# Mutating a nanobody against ZapA

The target is cell division protein ZapA from Aurantimonadaceae.

Target sequence: MPQVVVTIDSKTYRMACGEGEETRLTALAAEVDRRIVELKESFGQIGDLRLAVMAAIMTTDELGELRRRVDELEAGAGTDARRSSEMEAARGRDAARFSQSLEEAAEALDRVSRRLVEG

Starting nanobody, numbered sequentially along the chain: DVQLVESGGGLVQPGGSLRLSCAYSGSISSIFVIDWYRQAPGKERELVAGIYRSSADGADSTNYADSVKGRFTISRDSAKNTVYLQMNSLKPEDTAVYYCNAMVFARGGFSKYWGQGTQVTVSS

Backbone model:
């Protein structure tokens, strides 16, 4: 079973993943880390749990905005069947990717919460 | 946007008690957390306590700086749009200007809004 070590807010996490998912999980962790670093730069050291929750809120908001834009593009798809088919394929891939990203962010937040409570 | 008005500061003897109020108004549905900060002379502003806004029938979540745990209590009266800081067992080290702060989420980001501050002086 493959494992990766990721770094988020200068803390390391050893995470199991599916075969072939190592690079993707590392990239997702890097995105979470970037958001937390930016929040710390803007707001200072306001608590690790608070920073993680804020990063999750930003990610969830962005997902909602992207879903809204996909819905708008799909509503316009009845005038060009070829373009509509291409949009549906892209939407399916994006929706699957975003759903996985949200699940992984929620799991990372749970691990951070357990570390803060247990530490 | 959000407006914050602090009140209730004053002079008190060590061991005494004081209750601060923070009345908030404006775009209050966007408030993520309301915090109390304090700044003593010559020191940086520091987080004292925070209360996360919840639904009217939800439980509030609170957090405290280690230096005030067990002595200070943050609470909320949502009917009055007011957050309170009950300060008990006051020490000279608690002397500072106390600021109310709202952290707001809007347009994909977080911002802070500050009140003007209220002076608390603990002197024997």
């Amino acid at each position: 079973m493959p494992q990766v070590v990721v770094t988020i807010d200068s803390k390391t996490y050893r995470m199991a993943c599916g075969e072939g998912e190592e690079t993707r999980l590392t990239a997702l962790a890097a995105e979470v880390d970037r958001r937390i670093v930016e929040l710390k730069e803007s707001f200072g050291q306001i608590g690790d749990l608070r920073l993680a929750v804020m990063a999750a809120i930003m990610t969830t908001d962005e997902l909602g905005e992207l879903r809204r834009r996909v819905d708008e593009l799909e509503a316009g798809a009845g005038t060009d069947a070829r373009r509509s088919s291409e949009m549906e394929a892209a939407r399916g891939r994006d929706a699957a990717r975003f759903s996985q990203s949200l699940e992984e962010a929620a799991e990372a937040l749970d691990r951070v919460s357990r570390r803060l409570v247990e530490g | 946007d959000v407006q914050l008005v602090e009140s209730g500061g004053g002079l008190v003897q060590p061991g005494g008690s004081l209750r601060l109020s923070c009345a908030y108004s404006g775009s209050i549905s966007s408030i993520f957390v309301i915090d109390w900060y304090r700044q003593a002379p010559g020191k940086e502003r520091e987080l004292v306590a925070g209360i996360y806004r919840s639904s009217a029938d939800g439980a509030d979540s609170t957090n405290y700086a280690d230096s005030v745990k067990g002595r200070f209590t943050i609470s909320r009266d949502s009917a009055k749009n007011t957050v309170y800081l009950q300060m008990n067992s006051l020490k000279p080290e608690d002397t500072a200007v106390y600021y109310c702060n709202a952290m707001v989420f809007a347009r994909g980001g977080f911002s802070k809004y500050w009140g003007q501050g209220t002076q608390v002086t603990v002197s024997s």

Every structure and outcome here reflects a computed view of the interface, not a laboratory measurement.

1. The first variant changes A to N at position 56 in CDR2 and M to I at position 103 in CDR3. Predicted binding is improved over the starting design. Neither residue at 56 makes a lasting target contact. Binder M103 lies against target F43 and M54, whereas the branched I103 keeps only F43, so the contacts do not explain the gain. This variant becomes the parent, the best design so far and the basis for further mutations.

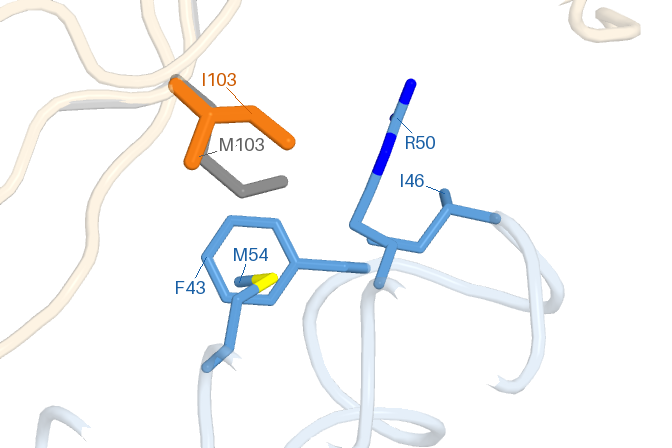
M to I at position 103, with the old side chain gray, the new one orange, and target F43, I46, R50 and M54 blue. Here and below, any dashes link polar atoms that lie close in one sampled model; the discussion ignores those that don't recur across predictions.

2. With D to W at position 35 in CDR1 and F to L at position 110 in CDR3, predicted binding is greatly reduced. The parent's D35 forms a salt bridge with target R50, and its F110 covers target F43, M54, I57 and M58. The variant cannot be placed reliably on ZapA. The lost charge, the smaller hydrophobic side chain at 110, or both may be responsible.

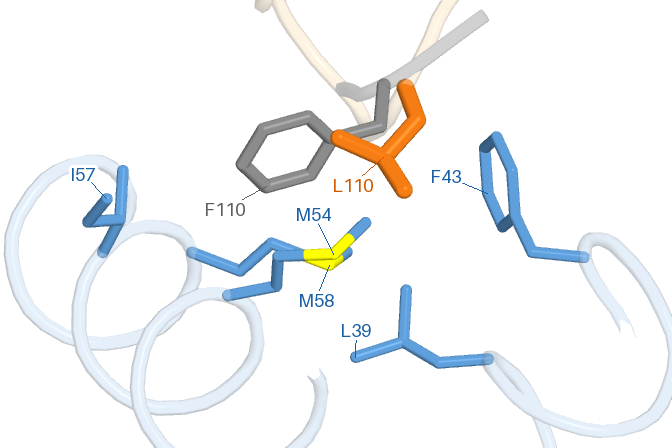
F to L at position 110, beside target F43, M54, I57 and M58.

3. This variant combines D to R at position 35, A to R at position 59, F to A at position 105 and F to Y at position 110. Predicted binding is sharply reduced, and no dependable complex emerges. Binder A59 has no regular contact to lose, but R35 may repel target R50. Alanine at 105 removes a ring resting on target I57 and D61, while tyrosine at 110 brings a hydroxyl to a nonpolar patch.

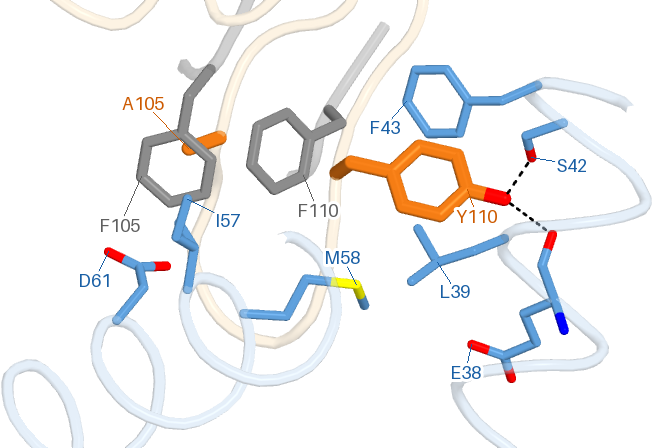
F to Y at position 110 and F to A at position 105, with target F43, I57, M58 and D61.

4. The mutations are D to S at position 35, Y to W at position 52, F to T at position 105 and F to Y at position 110. Predicted binding is greatly reduced, with the binder's placement uncertain. Both the carboxylate of binder D35 and the hydrogen-bonding Y52 are taken from target R50, and two CDR3 packing residues change as well, so no single cause stands out.

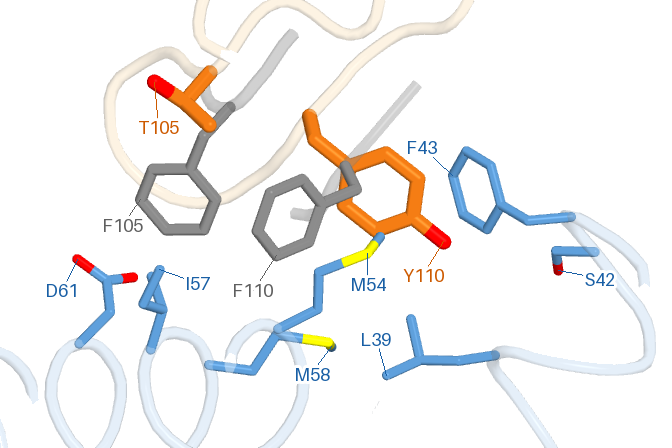
F to Y at position 110 and F to T at position 105, near target F43, M54, I57 and D61.

5. Changing F to M at position 32, G to R at position 108, F to I at position 110 and S to N at position 111 leaves predicted binding much reduced. In the parent, CDR1 residue F32 sits against target V53, M54 and I57, while binder G108 and S111 only graze ZapA. The new contacts cannot be trusted, but losing the rings at 32 and 110 plausibly spoils the hydrophobic fit.

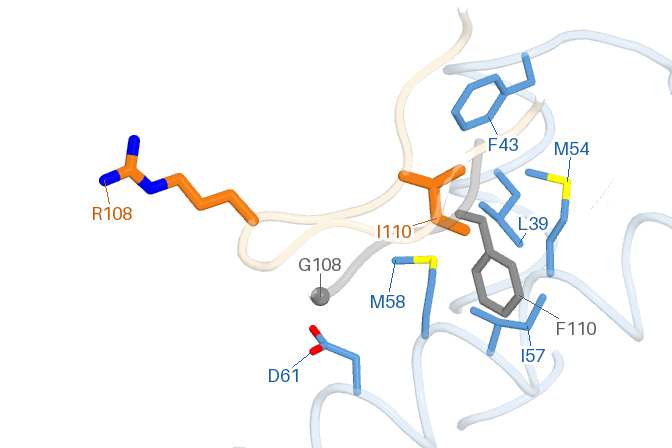
F to I at position 110 and G to R at position 108, with target F43, M54, M58 and D61.

6. Here F to H at position 32 accompanies F to Y at position 105. Predicted binding is strongly reduced, and no clear binding geometry results. Both parent phenylalanines touch target I57. Their replacements are aromatic but more polar, suggesting that a ring alone is not enough at one or both positions.

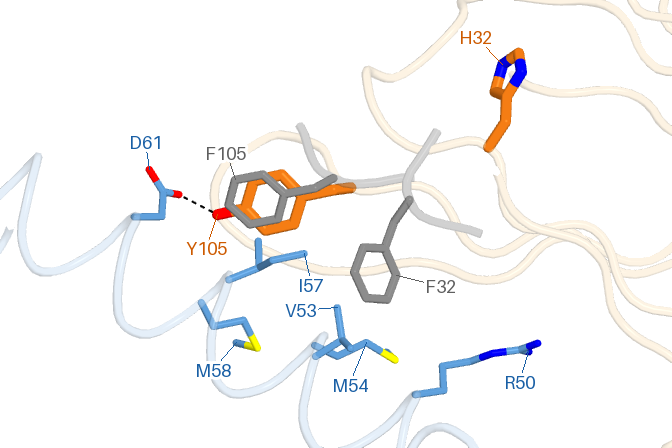
F to Y at position 105 and F to H at position 32, beside target V53, M54, I57 and D61.

7. After D to S at position 35 and G to S at position 108, predicted binding is greatly reduced. The phenylalanines all remain, yet the binder finds no convincing position. Short, neutral serine cannot replace the salt bridge to target R50, which is the likelier cause. A cost from changing binder G108, which brushes target M58 and D61, is also possible.

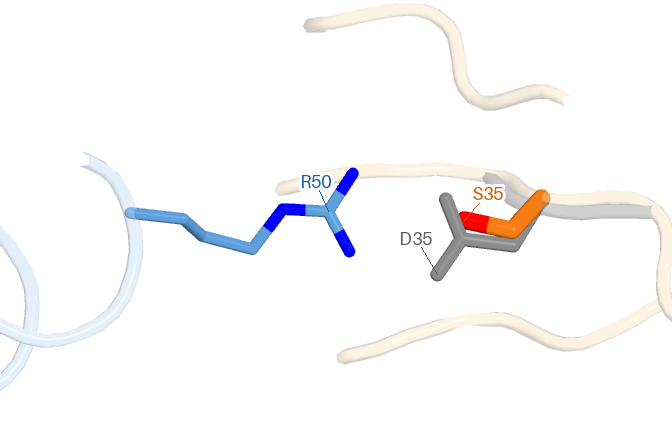
D to S at position 35, with target R50.

8. This variant carries D to N at position 35, I to L at position 103, G to R at position 108 and F to A at position 110. Predicted binding is severely reduced, leaving the interface unresolved. Asparagine keeps roughly the shape of aspartate but offers target R50 no charge. Alanine strips away the ring beside target F43, which binder I103 also contacts. These effects cannot be separated.

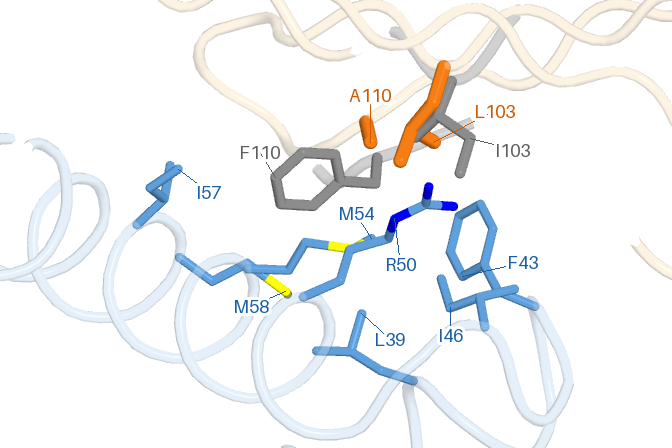
F to A at position 110 and I to L at position 103, near target F43, I46, M54 and M58.

9. Pairing Y to T at position 52 with K to Q at position 112 leaves predicted binding essentially unchanged. Binder T52 loses the hydrogen bond to target R50. In CDR3, Q112 still rests on target F43 but lacks lysine's hydrogen bond to the backbone of target S42. Both bonds therefore seem dispensable here. The parent is retained.

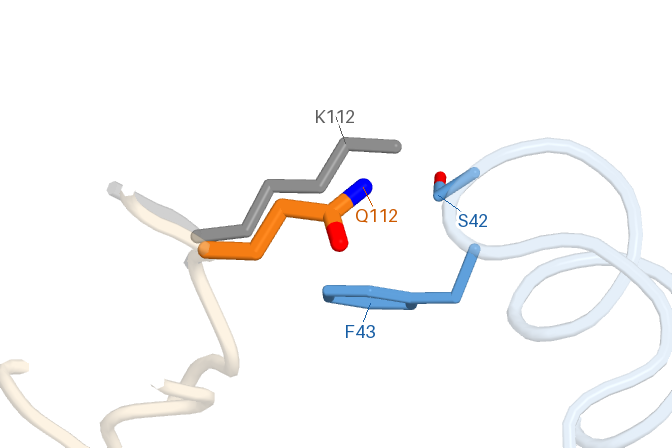
K to Q at position 112, beside target S42 and F43.

10. The changes are V to Q at position 33, D to Q at position 35, F to L at position 110 and K to G at position 112. Predicted binding is greatly reduced, and the complex has no reliable arrangement. Target R50 loses its nonpolar neighbor, binder V33, along with its charged partner. Two side chains around target F43 also shrink, so both regions may suffer.

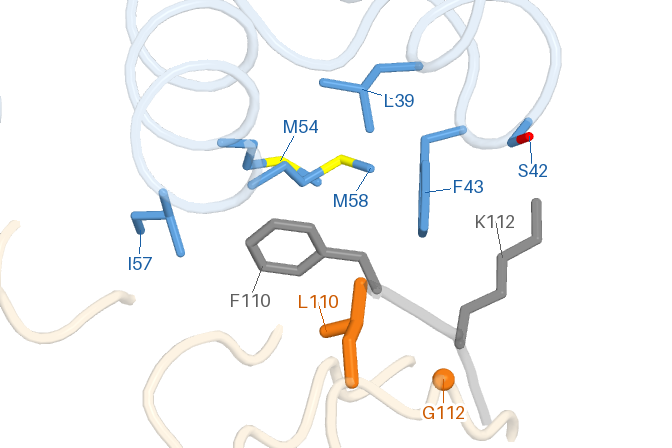
F to L at position 110 and K to G at position 112, with target S42, F43, M54 and M58.

11. With S to Y at position 111 and K to M at position 112, predicted binding is about the same. Binder Y111, like serine, only skims target F43. Binder M112 gives up the bond to target S42 but preserves packing against F43, perhaps because methionine resembles lysine's hydrocarbon stem. Neither mutation is kept.

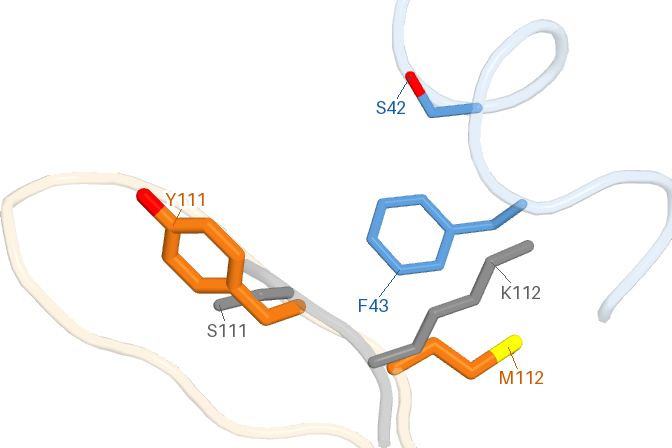
K to M at position 112 and S to Y at position 111, near target S42 and F43.

12. This variant introduces V to A at position 33, R to L at position 53, G to R at position 109 and K to Q at position 112. Predicted binding is improved. Binder A33 touches target R50 less than valine does, positions 53 and 109 make no persistent contact before or after, and Q112 keeps target F43 without bonding to S42. Nothing in these contacts accounts for the gain. All four mutations pass into the new parent.

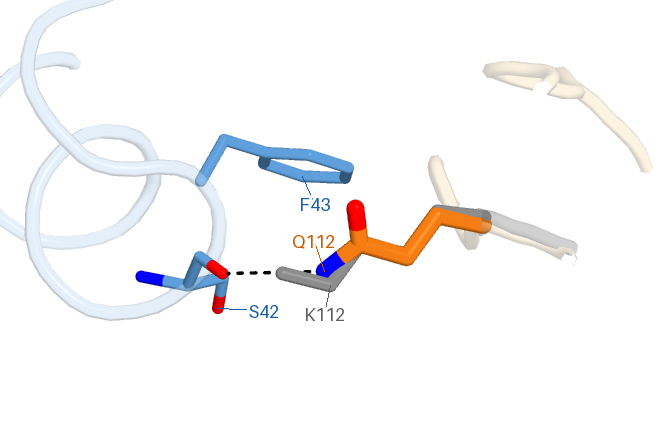
K to Q at position 112, with target S42 and F43.

13. Combining D to S at position 35, Y to T at position 52, G to S at position 108 and F to E at position 110 gives sharply reduced predicted binding. No trustworthy placement is found. Binder D35 and Y52, the latter now packed against target R50, are both replaced. Glutamate at 110 would also put a charge on ZapA's hydrophobic patch, where shedding water is probably costly.

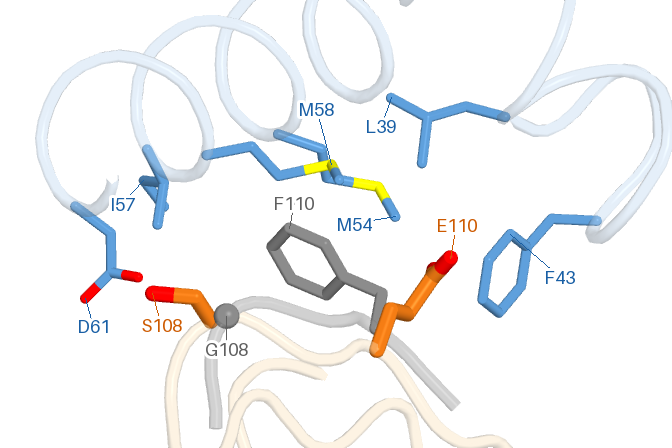
F to E at position 110 and G to S at position 108, beside target F43, I57, M58 and D61.

14. The mutations are I to V at position 34, Y to T at position 52, S to G at position 54 and V to T at position 104. Together they improve predicted binding, and the variant becomes the parent. Only position 52 contacts ZapA consistently, trading tyrosine's packing for a hydrogen bond to target R50. That bond may help, but T52 does not form it in variant 9, so the surrounding mutations may matter too.

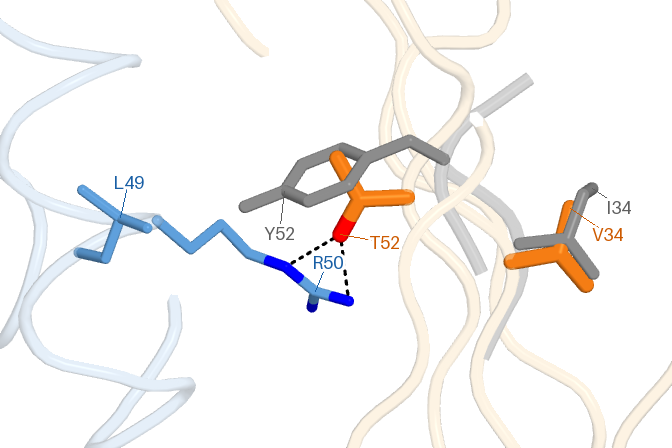
Y to T at position 52 and I to V at position 34, with target L49 and R50.

15. Following F to L at position 32 and S to T at position 111, predicted binding is greatly reduced. Binder F32 spans target R50, V53, M54 and I57, whereas leucine reaches only I57. Binder A33 and F110 gain packing on target R50 and L39, respectively, but Q112 loses a backbone hydrogen bond to target S42 that it makes in this parent. Because position 111 stays peripheral and accepts tyrosine in variant 11, the missing ring is the likelier cause.

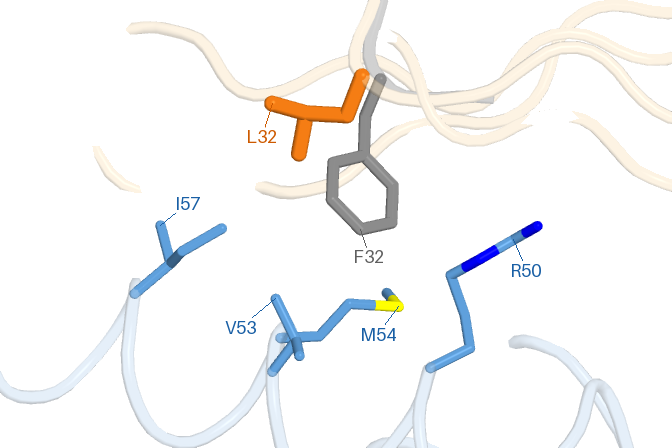
F to L at position 32, beside target R50, V53, M54 and I57.

16. This variant brings together G to D at position 50, T to Q at position 52, G to H at position 108 and S to Y at position 111. Predicted binding is roughly unchanged, so the parent stays. Binder D50 adds a salt bridge to target R50, while Q52 replaces a hydrogen bond to that arginine with packing. Binder H108 hydrogen-bonds to target D61 and lies against E65. Binder L47 meets target I46, and position 111 remains marginal. The cost of burying polar groups may offset the added contacts.

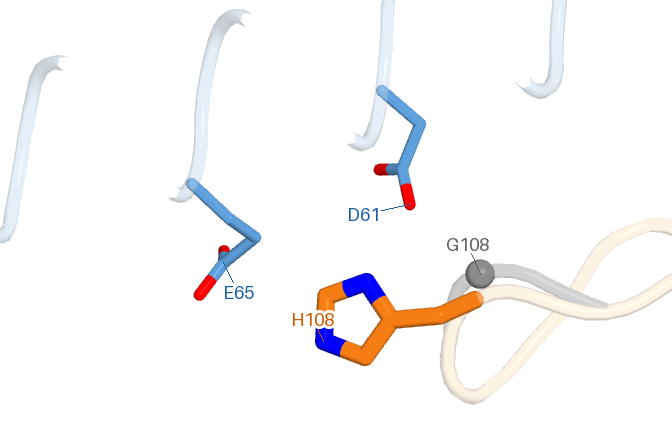
G to H at position 108, with target D61 and E65.

The best design overall is variant 14, which also carries the mutations of variants 1 and 12. Its predicted binding is greatly improved over the start, although its modelled interface is only moderately certain.

Final sequence: DVQLVESGGGLVQPGGSLRLSCAYSGSISSIFAVDWYRQAPGKERELVAGITLGSNDGADSTNYADSVKGRFTISRDSAKNTVYLQMNSLKPEDTAVYYCNAITFARGRFSQYWGQGTQVTVSS

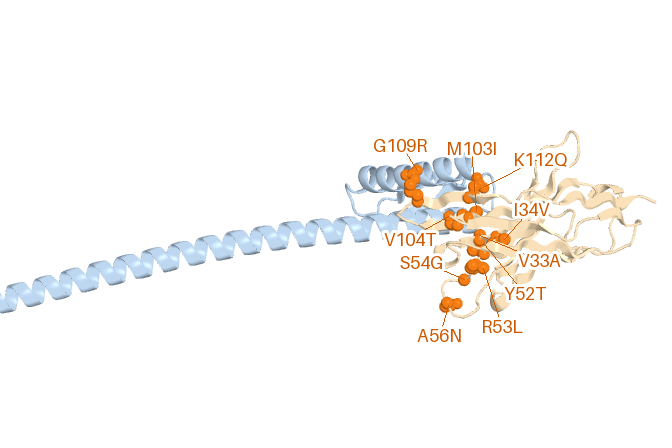
The final complex, with ZapA pale blue, the binder pale orange and side chains that differ from the start as orange spheres.

Against ZapA, the predictions favor large, nonpolar rings on the helical surface around target F43, V53, M54, I57 and M58. Binder F32, F105 and F110 supply them. They also favor a negative charge at binder position 35, where aspartate pairs with target R50. Every variant that replaces any of these four binder residues has greatly reduced predicted binding, although none is mutated alone.

The surrounding binder positions allow more choice. The favored design has a small hydrogen-bonding threonine at 52 beside target R50 and a hydrophobic isoleucine at 103 against target F43. At 112, the long side chains of lysine, methionine and glutamine all reach that same target ring. The predictions argue against removing the charge at 35, putting smaller or more polar residues in place of the three phenylalanines, or assuming that extra contacts at the rim will strengthen binding.